Biochemist: The target is the Transcobalamin-like C-terminal domain-containing protein from a Thermoprotei archaeon: MSKVDLWRLLAVIATCWAIATSSLAIHYYTVSSIHPAPSAELGKVVLIVDYGNGTFHLYNVTAHLPTTLFNLTLNVAEVHYQVYSGLGVFVTSINGVANNPVENKYWTWWYWDGEQWVEGPVGAGQFELKGGEVVCWYYSRFDPATWVSEKPSSKIISVGMASPQEGSAG

The starting nanobody, numbered sequentially along its chain, is: QVQLQESGGGLVQAGGSLRLSCAASGSISSFAIMGWYRQAPGKQRELVAVIQGDITSYADSVKGRFTISRDNAKNTVYLQMDSLRPEDTAVYYCNARSPSRLSDGYWGQGTQVTVSS

Here is the predicted structure of the unmutated complex.
């Protein structure tokens, strides 16, 4: 074997090792950077849209959690909304039912605490769902004199859990 | 805290006009819903007009005569009242609602509007 042939063979071997080691290092670094820890898993949330007239839709939603209530709602319903910088998302319509200022009816959201509906403490764009929640968008009428809002019926929990696809209270 | 201050009320003859203003101040820089309500003596407070974004709504009794508008830069809502009638006599209240929780409503102290025949 000539000195030139030996030098060419060593160069090929060294190049292959440099490529192989660089590729492994890039792969390991890329995989480590892409997967520092899986933080999102599939989880389930019961999301109810109650139109305040005895009809409702119930969605058994499987999604990557955590996510916001607003994001989850966008996946299952047609939502119109406005964004307020620093204050969050204001929902103006769900599934073609718009807020009605003349009748003082507006979309509100509630969560089930195990015993009762509790009005959402923050906007839907700020509320994090972690799995196992039961939430309700309710087309609430506010009393114009007292500003007390109607809340969802507790009976929706038993009817909705019995008919998870779609339900009507009537 | 949020404070609402109404102005522009007063005494006016039937057929006349008034313009109400309501300026919001405090910790909230914008509201999803602003509106005007009124209460005549012995009656419940009732909706007059409301503005949600660019969408306006009016009670039937004032439609065509009253116009609600807002200036978002000033965080102020206005009610132009034309063709005033004696039955429009009431205390007019400004209302504003947070986009994050609609039950967090804020009210002004009211401004008197009196329409003489």

Structural biologist: Every structure here, and every verdict on binding, is computed rather than measured.

Biochemist: What do Q52->R and S57->R in CDR2, plus S100->K in CDR3, do?

Structural biologist: Q52 lies against target F90 and hydrogen-bonds to N99, S57 meets target P101, and S100 makes a backbone hydrogen bond with target G123. The variant is a far poorer predicted binder than the starting design. It finds no reliable pose, perhaps because these long, positive side chains fit badly.

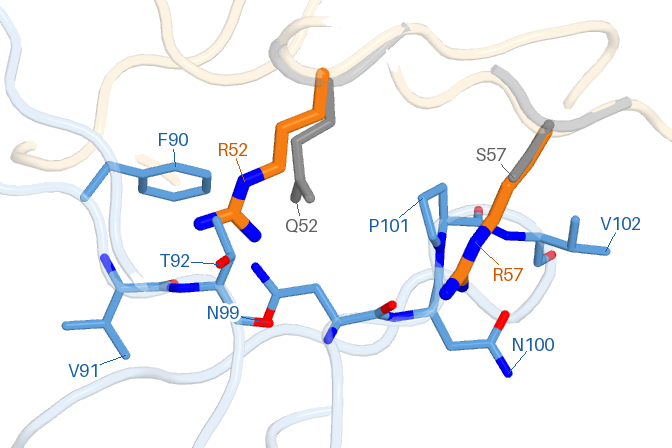
Q52->R and S57->R, overlaid on the earlier pose near target F90, N99 and P101, with old side chains gray, new ones orange and target residues blue. Throughout, dashed lines are the polar contacts of just the one model drawn; a bond that most other predictions lack is treated as absent in the text.

Biochemist: How about S98->R, S100->E and L102->I in CDR3?

Structural biologist: S98 has no lasting contact, S100 bonds to target G123, and L102 nestles against target F90, Y106 and F142. This is a better predicted binder and becomes the running best. I102 keeps those aromatic partners, E100 only grazes the target, and R98 stays clear. Framework Y37 and R45 gain target P144 and A145, respectively, so the nanobody may sit more snugly, though no single mutation earns the credit.

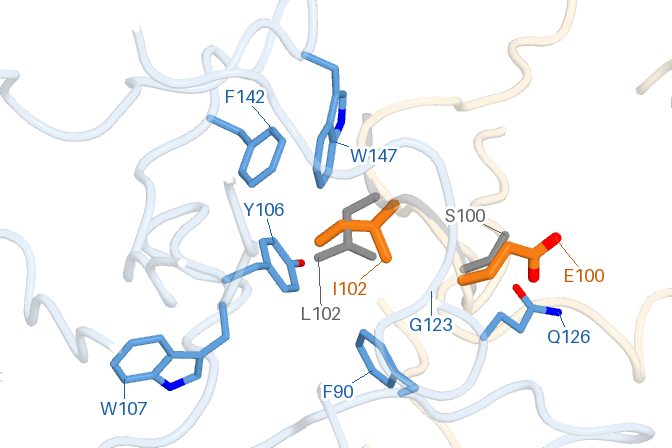
L102->I and S100->E, with target F90, Y106, G123 and F142.

Biochemist: And S29->R in CDR1, with Q52->Y and R101->Y?

Structural biologist: S29 brushes target Y84, Q52 bonds to target N99, and R101 forms a salt bridge with target E119. The result is a much poorer predicted binder. Y52 reaches target Q82, T92 and P101 but drops the N99 bond, while Y101 merely rests against E119. Losing those polar links plausibly outweighs the added packing.

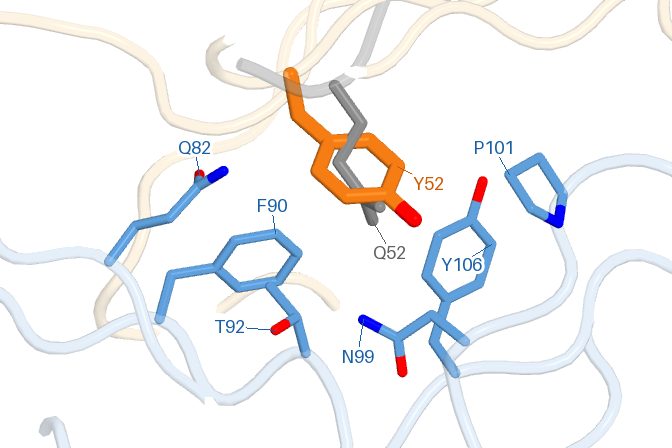
Q52->Y, with target Q82, F90, N99 and P101.

Biochemist: What about I33->V in CDR1?

Structural biologist: I33 contacts target F90 and Y106. Valine makes a comparable predicted binder, so the running best stands. It reaches both rings, suggesting that isoleucine's extra carbon is dispensable.

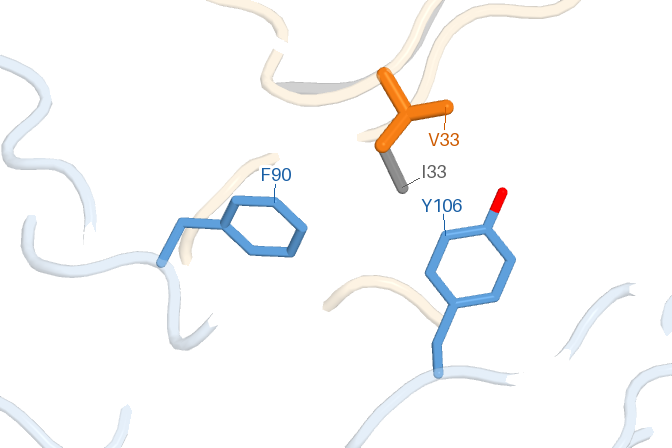
I33->V beside target F90 and Y106.

Biochemist: And Q52->E alone?

Structural biologist: Q52 has its F90 contact and N99 bond on the target. Glutamate gives a poorer predicted binder. It keeps F90 but loses the hydrogen bond, which probably accounts for the drop.

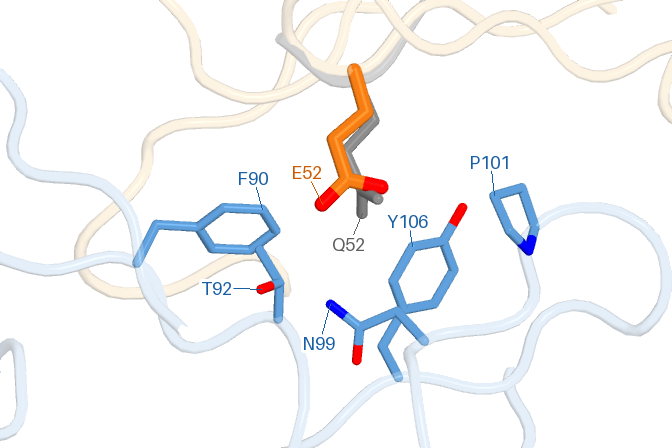
Q52->E near target F90 and N99.

Biochemist: Suppose I33->V, M34->V, Q52->E and S57->H come together.

Structural biologist: I33 meets target F90 and Y106, Q52 engages target F90 and N99, S57 touches target P101, and M34 has no regular partner. Together they make a better predicted binder, and all are carried forward. E52 now bonds to N99 and joins H57 against P101, while V33 keeps both rings. Glutamate's value apparently depends on its neighbours, possibly the histidine.

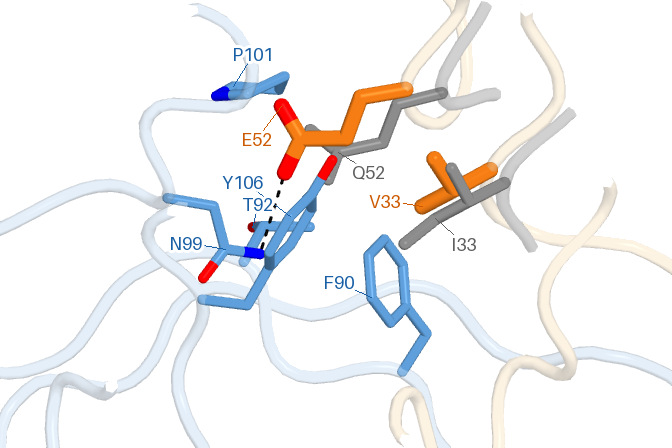
Q52->E and I33->V, with target F90, N99, P101 and Y106.

Biochemist: What does S29->L do?

Structural biologist: S29 just skims target Y84. The variant is an equally good predicted binder, or nearly so, and is not kept. Leucine also only skims Y84, so its hydrophobic surface likely finds little to bury.

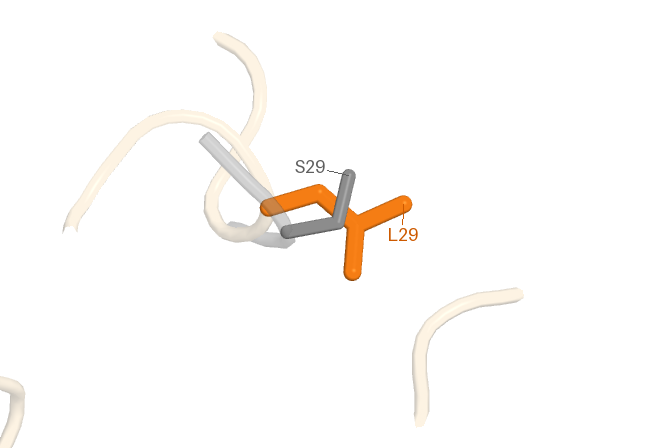
S29->L, with no target residue close enough to draw.

Biochemist: Next, A32->L, V50->W and S103->N?

Structural biologist: A32 sits against target Y84 and F90, and V50 against target P101. S103 hydrogen-bonds to target E119 and touches F142. Out comes a far poorer predicted binder, with no dependable pose. Each replacement is larger, so crowding is plausible, but the culprit is unclear.

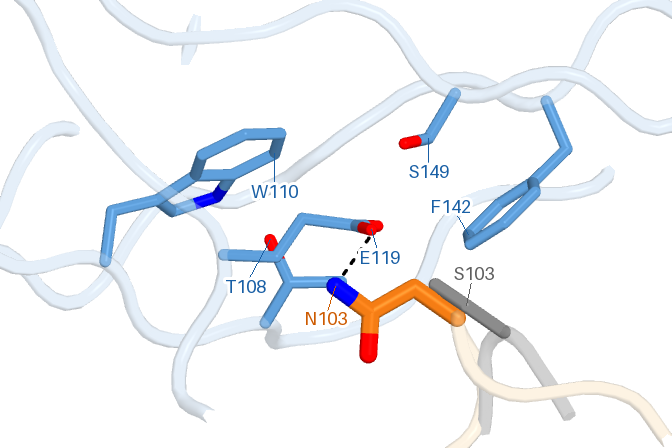
S103->N near target T108, E119 and F142.

Biochemist: And A32->I by itself?

Structural biologist: A32 tucks against the target's Y84 and F90 rings. With isoleucine, the nanobody is a much poorer predicted binder. I32 touches target Y84 and L87 instead of F90, V33 loses target Y106, and E52 loses target N99 and P101. The branched side chain seems to wedge the surfaces apart.

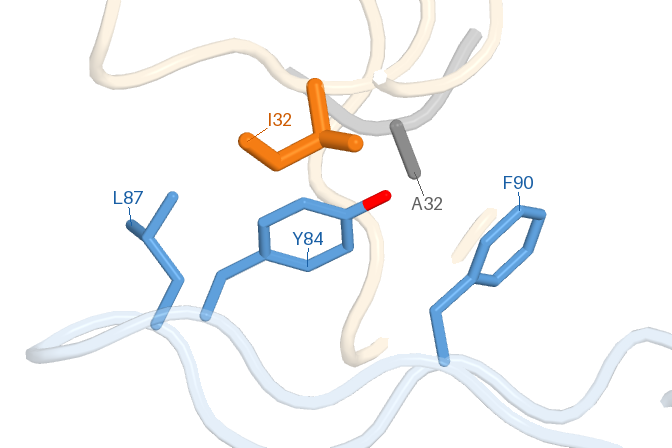
A32->I among target Y84, L87 and F90.

Biochemist: What happens with Y58->K in CDR2?

Structural biologist: Y58 makes only glancing contact with target V102. Lysine yields a better predicted binder, the new running best. Its own contact is just as faint. Framework W107 gains packing and a hydrogen bond to target A145's backbone, while V33, Y37 and E52 lose target Y106, N104 and P101, respectively. The contacts don't clearly explain the gain.

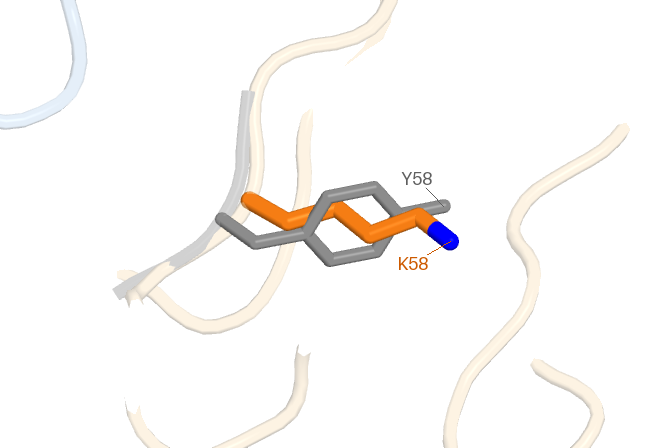
Y58->K, with no target residue near enough to show.

Biochemist: How do V33->W, H57->Q and S103->Y fare?

Structural biologist: On the target, V33 meets F90, H57 meets P101, and S103 bonds to E119. This combination is a far poorer predicted binder. No trustworthy pose emerges, perhaps because big rings replace small side chains already close to the target.

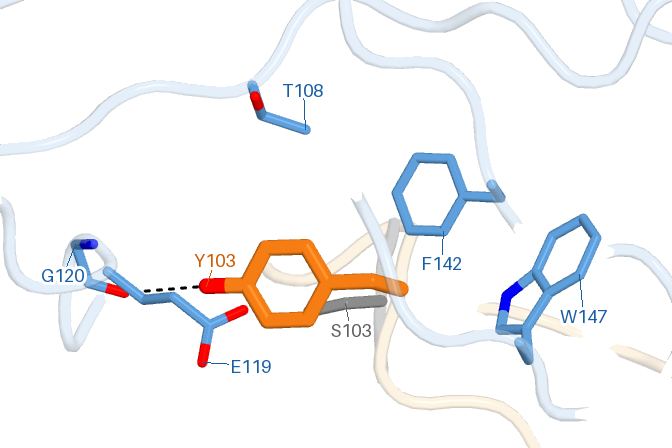
S103->Y near target E119, F142 and W147.

Biochemist: And R97->Y in CDR3?

Structural biologist: R97 lies against target W147. The swap leaves a much poorer predicted binder. Tyrosine still touches W147, but binder W107 loses target A145, despite some gains elsewhere. Arginine's flexibility, or its charge over the tryptophan ring, may suit this spot better.

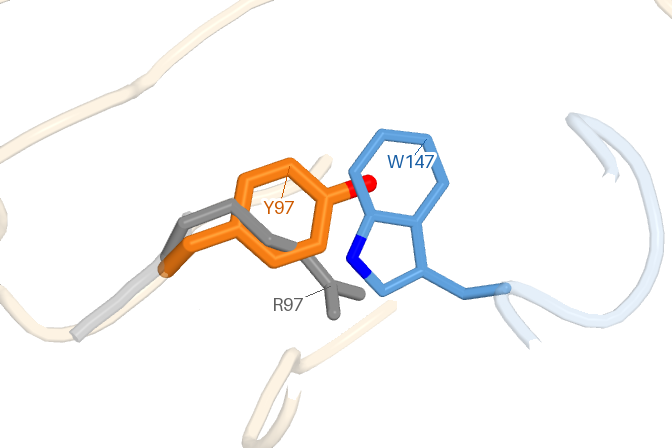
R97->Y beside target W147.

Biochemist: What of A32->Y, K58->Q, E100->R and R101->M?

Structural biologist: A32 contacts target Y84 and F90, while K58 and E100 are peripheral. R101 pairs with target E119 and bonds to G120's backbone. We get a far poorer predicted binder, lacking a credible pose. Bulk at 32 and methionine's inability to form the salt bridge are both suspects.

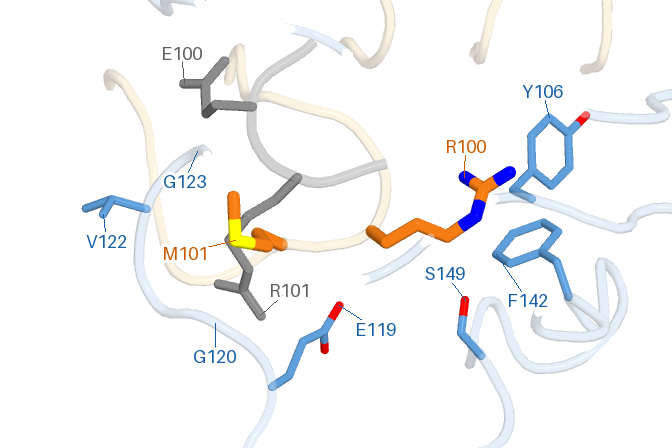
R101->M and E100->R near target E119, G120 and G123.

Biochemist: Then S30->T, H57->N and R97->G?

Structural biologist: S30 grazes target Y84, H57 rests on target P101, and R97 on target W147. Against the running best, this is a much poorer predicted binder. T30 changes little, N57 only brushes P101, G97 leaves W147, and binder W107 loses target A145. Reduced packing at 57 and 97 is a likely cause.

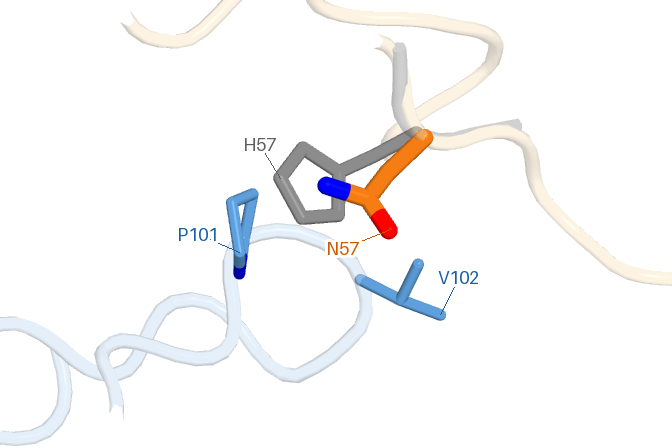
H57->N beside target P101 and V102.

Biochemist: What about S29->P, F31->G and G53->Y, with E100->M?

Structural biologist: All touch lightly: S29 and F31 at target Y84, G53 at target Q82 and Y84, and E100 around target G123. The variant is a far poorer predicted binder and has no convincing pose. Adding proline and moving glycines could reshape CDR1 and CDR2.

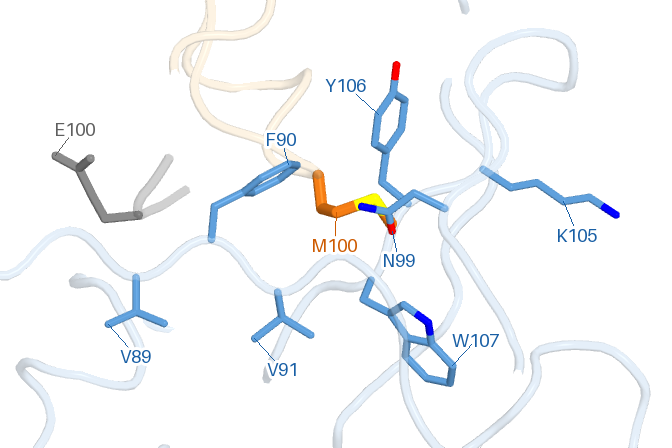
E100->M, overlaid on the earlier pose near target V89, F90 and Y106.

Biochemist: And the reversions E52->Q, K58->Y, E100->S and I102->L?

Structural biologist: E52 engages target F90 and N99, I102 meets target F90, Y106 and F142, and K58 and E100 are marginal. Reverting them produces a much poorer predicted binder. L102 keeps its partners, but Q52 lacks the N99 bond, V33 trades target F90 for Y106, and framework L47 leaves target P101 and V102. These positions probably work together to seat the nanobody.

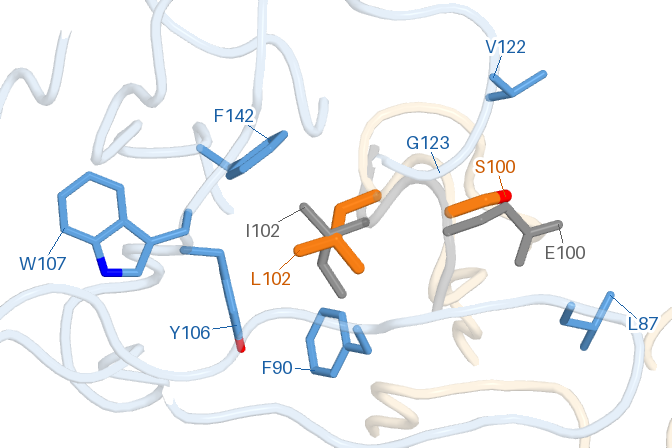
I102->L and E100->S, with target F90, Y106, G123 and F142.

Biochemist: Which design is best overall?

Structural biologist: The one from the Y58->K round, which also carries I33->V, M34->V, Q52->E, S57->H, S98->R, S100->E and L102->I. It is a far better predicted binder than the start: QVQLQESGGGLVQAGGSLRLSCAASGSISSFAVVGWYRQAPGKQRELVAVIEGDITHKADSVKGRFTISRDNAKNTVYLQMDSLRPEDTAVYYCNARRPERISDGYWGQGTQVTVSS

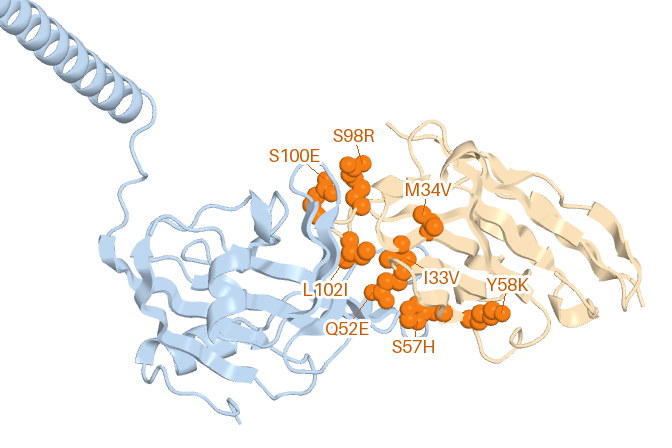
The final complex, target pale blue and binder pale orange, with side chains that differ from the start as orange spheres.

Biochemist: So what does this target want?

Structural biologist: The predictions favor compact hydrophobic side chains against the target's aromatics: alanine at binder 32 by Y84 and F90, valine or isoleucine at 33 by F90, and isoleucine at 102 by F90, Y106 and F142. In CDR2 they favor V50 and H57 against target P101, lysine at 58, and a residue at 52 that hydrogen-bonds to target N99, which glutamate does only in the right company. Binder R101 and S103 supply polar links to target E119, while R97 and W107 cover target W147.

They disfavor bulk at 32 and tyrosine at 97. On weaker evidence from combined mutations, they also disfavor big rings at 33, 50 and 103, and giving up the salt bridge at 101.